The target is the chi subunit of DNA polymerase III from an unclassified Ferrovum: MTRIDFYTHIQDQNLLAQKLIEKAWQQKKTIWVRAANQAQAEAIDLGLWQLHLTSVIPHCLSDDPLAKEVPIVIDAKGLAPWHYDCLVNLHPEQFDYFARFERLLEIVSTDEQDKQFARLRFQHYRNRGFEIYTHNMSRK

The starting design is a 72-residue minibinder: MKVKTFKVYNSKGKVVAPAFITKAGYIRSRPKEPLTEEDLKVIARQIKEEYGLNVEVTYDPETNELRGRRLD

Computed backbone of the complex, before any changes:
């Protein structure tokens, strides 16, 4: 059953996403990133190239011809995922496929609209009986 | 997983980018600095000498993408 972790009060969602992706990659997990829009997906893609000069995190956007060959895929097109270890969610809307994943990482910014959408997703997961852990990052 | 990772060096011996190669033999990298034609020759030689891979490499200065394909 999917484990759900919410990271709240995040000022830089893209940077946290990149660090969570790196951690999951170091644990030999596949990663699907659900971005809110194309600009965010492109920013995370570029940021992973620049995170460490000497280390490589193999990744691409979901519409890249190589997307099925890499362990880390960043999607803003709404495609059905083909990796199921780890899901990083930055998109506000509710969705159905999270339950196929071993782990869901929810990243919630300080923006009030983002927090409102995240509360709805949290209630949805809780009402379905998923195990949810919350990490308030305002003190870090 | 089906990818291998490595470092890319320019003609001056400076590490310029991380890179990966897929199982199908395609290489991707985004260098920190623009690459020259001389750099591409050195990079192809580096990949063969250090990793045993015979590759054809290209660089697109518009997108700042280094691309490569395994020949064998």
């Amino acid at each position: 059953m999917t484990r759900i972790d919410f990271y709240t009060h995040i000022q830089d969602q893209n940077l946290l996403a990149q660090k969570l992706i790196e951690k999951a990659w170091q644990q030999k997990k596949t990663i699907w990133v659900r971005a809110a829009n194309q600009a965010q997906a492109e920013a995370i893609d570029l940021g992973l190239w620049q995170l460490h000069l000497t280390s490589v995190i193999p990744h691409c956007l979901s519409d890249d011809p190589l997307a099925k060959e890499v362990p880390i895929v960043i999607d803003a097109k709404g495609l059905a995922p083909w990796h199921y270890d780890c899901l990083v969610n930055l998109h506000p809307e509710q969705f159905d496929y999270f339950a196929r994943f071993e782990r869901l990482l929810e990243i919630v910014s300080t923006d009030e609209q983002d927090k409102q959408f995240a509360r709805l997703r949290f209630q949805h997961y809780r009402n379905r009986g998923f195990e949810i852990y919350t990490h308030n990052m305002s003190r870090k | 997983m089906k990818v291998k990772t490595f470092k890319v060096y320019n003609s001056k011996g400076k590490v310029v980018a991380p890179a990966f190669i897929t199982k199908a033999g395609y290489i991707r990298s985004r260098p920190k600095e623009p690459l020259t034609e001389e750099d591409l020759k050195v990079i192809a030689r580096q990949i063969k000498e250090e990793y045993g891979l015979n590759v054809e490499v290209t660089y697109d200065p518009e997108t700042n993408e280094l691309r490569g394909r395994r020949l064998d």

The site is mostly target loops. They present the hydrophobic L53, V56, P58, L66, V70 and P71, next to W49 on a helix, with acidic groups at D45, D64 and E69. The binder meets this surface with three strands and nearby loops. All structures and outcomes here are computed rather than measured, so the predicted effects on binding may be mistaken.

Each mutant is compared with the baseline, the best design up to that point.

## Mutant 1: S29Q and K32P

Changing S to Q at position 29 and K to P at position 32 gives a predicted loss. In the baseline, S29 on the third strand grazes the target's W49, and K32 in the following loop rests against the target's L53. The mutant cannot be placed reliably, and either the longer glutamine or the rigid proline could be responsible.

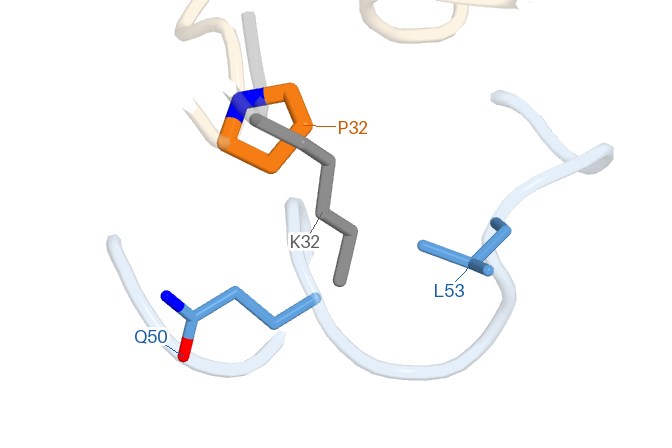
K32P beside the target's Q50 and L53, with the old side chain gray, the new one orange and target residues blue. Here and below, any dashes link polar atoms that lie close in one sampled model; some don't hold up in repeat predictions, and the text doesn't count them.

## Mutant 2: R28E

R to E at position 28 ranks worse. The third-strand arginine lies against the target's W49 and L66, while the glutamate version has no dependable binding arrangement. A shorter, negative side chain plausibly covers those residues less well and is repelled by the target's nearby D64.

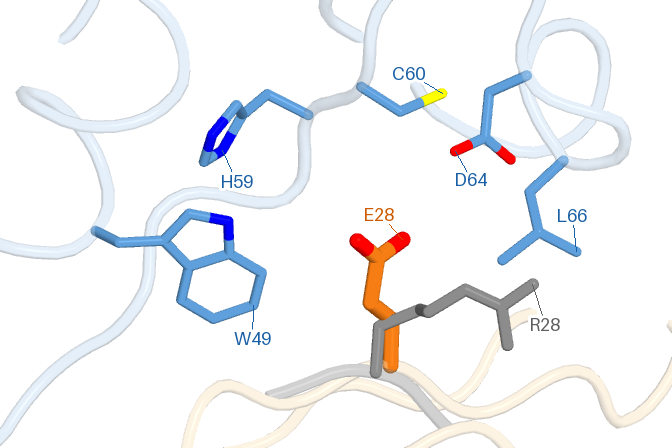
R28E with the target's W49, H59, C60, D64 and L66.

## Mutant 3: F20M

With F to M at position 20, the ranking holds level. From the second strand, phenylalanine reaches the target's W49, V56, P58 and V70, and methionine keeps all but V56. A flexible hydrophobic chain seems able to stand in for the ring, but the baseline keeps F20.

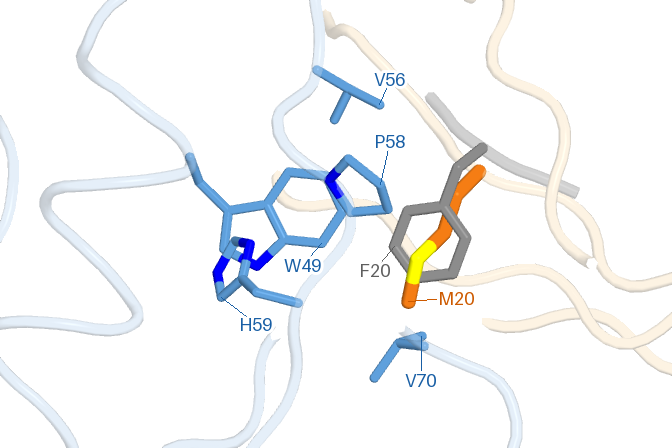
F20M among the target's W49, V56, P58, H59 and V70.

## Mutant 4: T22Y

Substituting T to Y at position 22 brings a predicted loss. The second-strand threonine sits against the target's E69 and hydrogen-bonds to it. With tyrosine, the binder's placement becomes uncertain, perhaps because the ring is too large for the space.

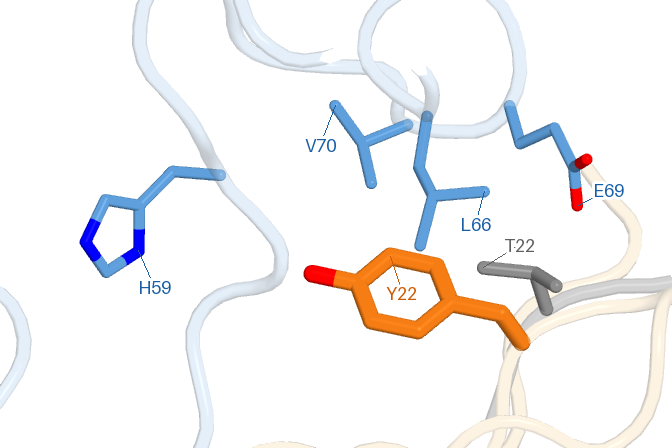
T22Y near the target's H59, L66, E69 and V70.

## Mutant 5: S29A

S to A at position 29 ranks better and becomes the baseline. Alanine brushes the target's W49 as lightly as serine does. Elsewhere, the binder's P18 gains contact with the target's T54, and its T22 loses the hydrogen bond to E69. These shifts do not clearly explain the gain, though a small nonpolar side chain may suit the binder's own fold.

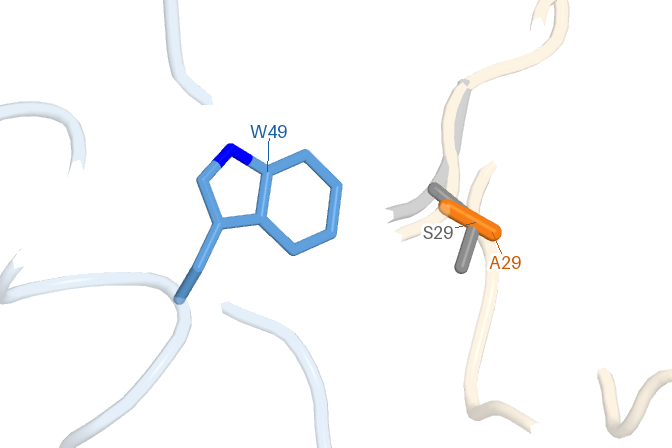
S29A beside the target's W49.

## Mutant 6: K32P

On its own, K to P at position 32 makes no appreciable difference and is not kept. The lysine only skims the target's L53 in this baseline, and proline has no lasting contact. The binder's T22 regains its hydrogen bond to E69 and touches L66. Since proline is tolerated here, Q29 is the likelier cause of the loss in mutant 1, although the backgrounds differ.

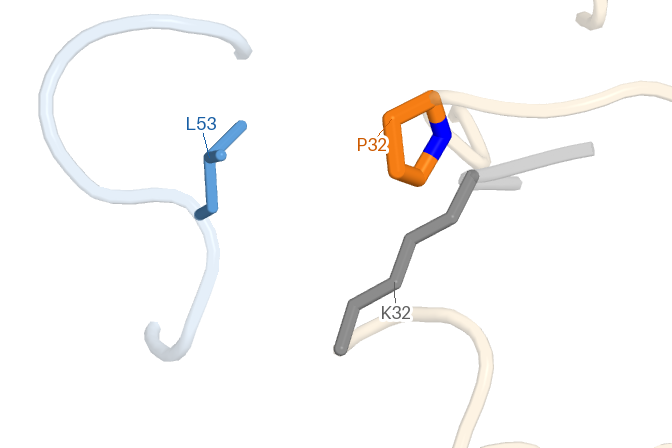
K32P beside the target's L53.

## Mutant 7: A29P

A large predicted loss follows from A to P at position 29. Alanine has only a faint contact with the target's W49, yet with proline the complex has no trustworthy arrangement. Proline lacks a backbone NH and probably distorts the strand that also carries the binder's R28.

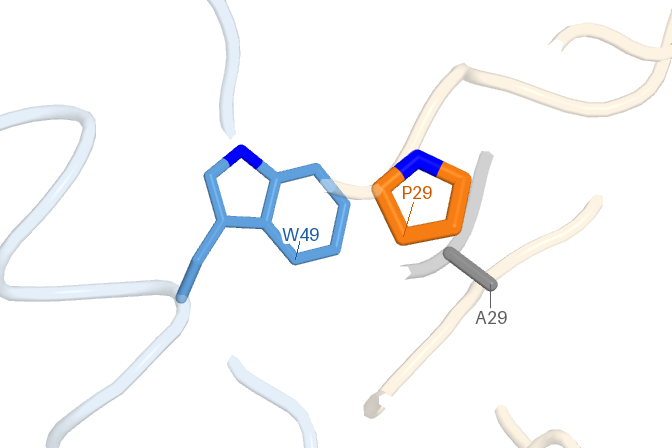
A29P beside the target's W49.

## Mutant 8: P18Y

P to Y at position 18 is a predicted gain and is carried forward. On the second strand, proline touches the target's T54, S55 and V56. Tyrosine keeps these and reaches L53, while the binder's T22 hydrogen-bonds to E69 and its K32 to the backbone of L53. The broad ring likely covers this target loop better, and removing proline may also steady the strand.

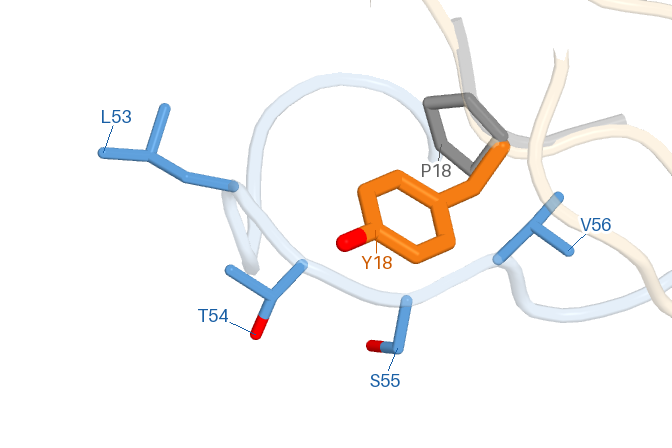
P18Y along the target's L53, T54, S55 and V56.

## Mutant 9: A19L and A29F

Together, A to L at position 19 and A to F at position 29 rank far worse. The alanines, on the second and third strands, make only glancing contact with the target's V56 and W49 respectively. The mutant has no reliable placement. Added bulk may crowd the fold or the interface, but neither substitution can be singled out.

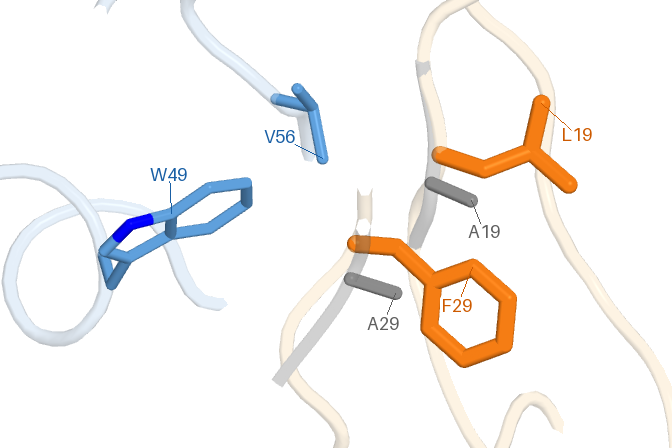
A19L and A29F with the target's W49 and V56.

## Mutant 10: Y26R

Y to R at position 26 ranks better, giving a new baseline. The third-strand tyrosine leans on the target's L66. Arginine preserves that contact and adds a salt bridge to E69, while the binder's R30 forms another with D45. A long chain with a polar tip appears to suit a spot where a leucine borders an acid.

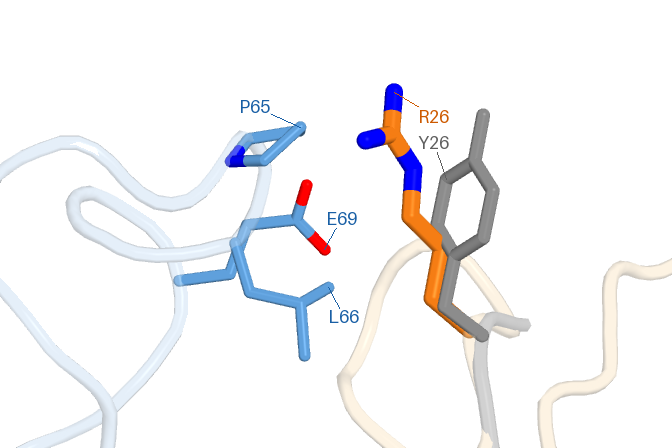
Y26R with the target's P65, L66 and E69.

## Mutant 11: R26Q

The ranking is essentially unchanged by R to Q at position 26, so R26 stays. Glutamine still touches the target's L66, but the salt bridges to E69 and, from the binder's R30, to D45 both disappear. The previous gain may therefore owe less to charge than to replacing the ring with a flexible polar side chain.

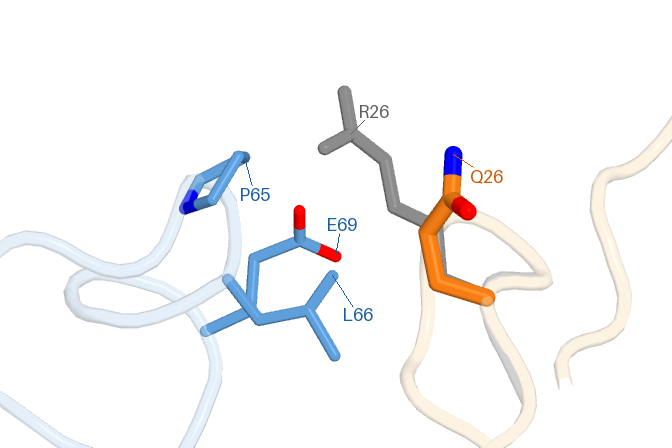
R26Q with the target's P65, L66 and E69.

## Mutant 12: M1H and R30L

Combining M to H at position 1 with R to L at position 30 is a draw, and neither is kept. The terminal methionine touches the target's E69, V70, P71 and H83, whereas histidine holds no steady contact. In the loop at position 30, leucine keeps the target's W49 but gives up L46 and the D45 salt bridge. The binder's F20 also loses V56. These contacts seem dispensable, unless the two substitutions offset each other.

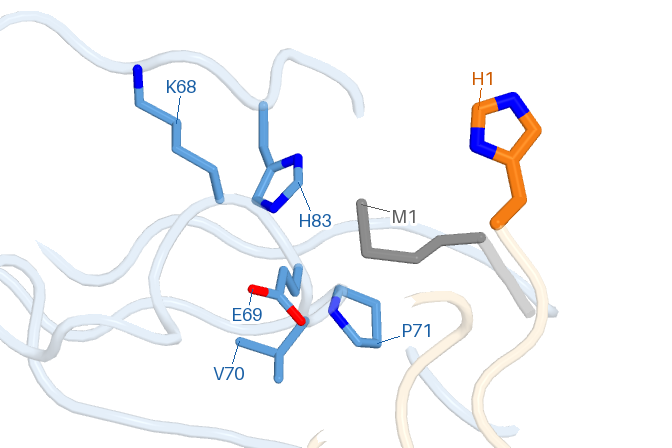
M1H near the target's K68, E69, V70, P71 and H83.

## Mutant 13: K32Y and Y51F

K to Y at position 32, paired with Y to F at position 51, yields a predicted gain, and both join the baseline. Where lysine just grazes the target's L53, tyrosine settles against it and hydrogen-bonds to its backbone. Position 51, on the binder's first helix, has no stable target contact before or after. The L53 interaction is the visible explanation, but F51 could contribute through the fold, and the pair is not separated.

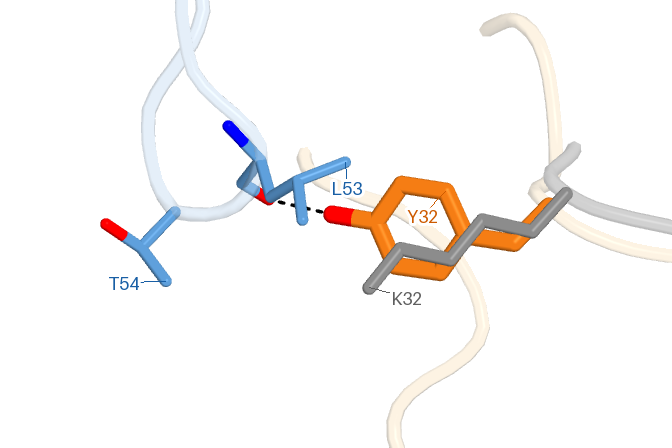
K32Y beside the target's L53 and T54.

## Mutant 14: V3F

V to F at position 3 ranks far worse. On the first strand, valine touches the target's P58. Phenylalanine keeps P58 and adds P71, and the binder's M1 picks up H83. The contacts do not account for the loss; possibly the ring fits awkwardly, or the strand prefers a branched valine.

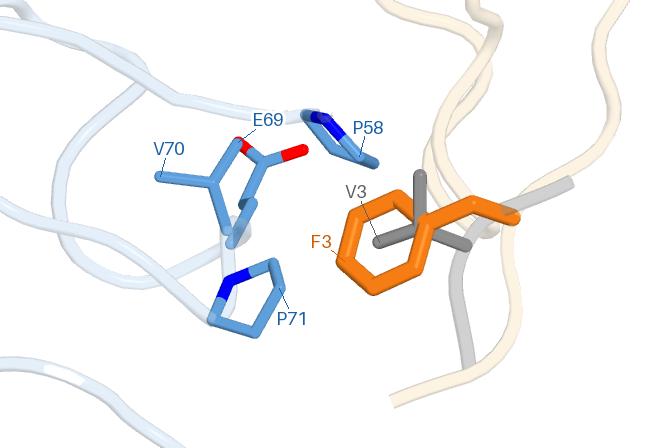
V3F with the target's P58, E69, V70 and P71.

## Mutant 15: F20I and R30N

F to I at position 20 with R to N at position 30 produces a large predicted loss. Isoleucine retains the target's W49 and P58 and gains V56, but loses L66 and V70. Asparagine, like arginine, touches W49. The binder's R26 loses contact with E69, and the salt bridge to the target's D64 passes from R28 to R67. Isoleucine may be too short to span the hydrophobic patch as phenylalanine and methionine do, though N30 could share the blame.

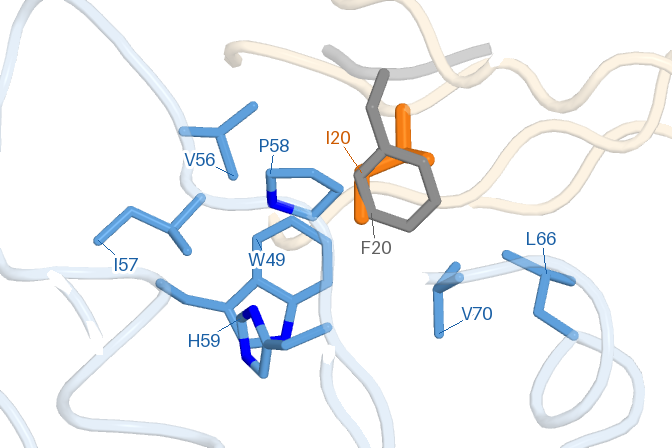
F20I among the target's W49, V56, I57, P58, H59, L66 and V70.

## Mutant 16: Q46Y

Q to Y at position 46 leaves the ranking about where it is and is not adopted. Neither side chain on this binder helix makes a lasting target contact, which fits the result. The binder's V3 gains contact with P71, to no evident benefit.

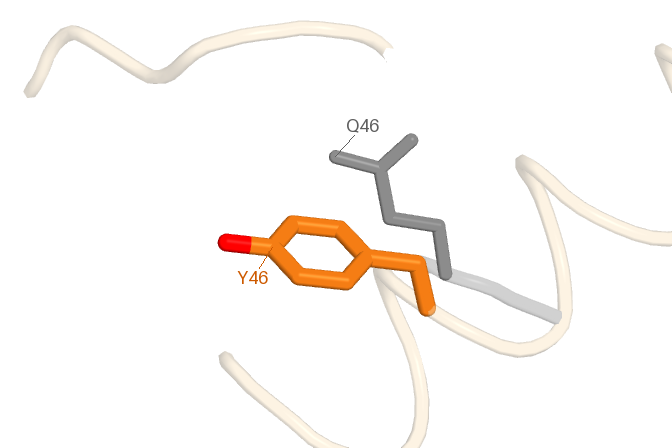
Q46Y, with no target residue close enough to be drawn.

## What this target wants

The best design is mutant 13, carrying P18Y, Y26R, S29A, K32Y and Y51F. It ranks far better than the start and has a confidently predicted interface.

Its sequence is: MKVKTFKVYNSKGKVVAYAFITKAGRIRARPYEPLTEEDLKVIARQIKEEFGLNVEVTYDPETNELRGRRLD

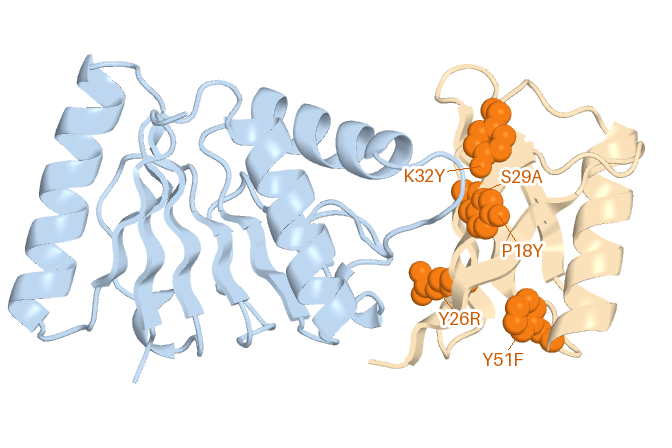
The whole final complex, with the target pale blue, the binder pale orange and side chains that differ from the start as orange spheres.

The predictions favor hydrophobic coverage of the target's W49, P58, L66 and V70, supplied by F at binder position 20, with M a workable alternative. Beside it, R28 lies against W49 and L66 and pairs with D64. Position 26 favors a flexible polar side chain over L66, with R and Q about equal. Tyrosine at 18 covers the target's T54 to V56, and tyrosine at 32 engages L53, although its benefit is seen only together with F51.

Small side chains are favored elsewhere on the binder: V at 3 against the target's P58, T at 22 against E69, and A at 29. The predictions argue against an acid at 28, aromatic rings at 3 or 22, and proline at 29. Larger residues at 29, and I at 20, are suspect, but appear only in double mutants. Extra contacts alone are a poor guide at this site, where a side chain can touch more of the target and still bring a large predicted loss.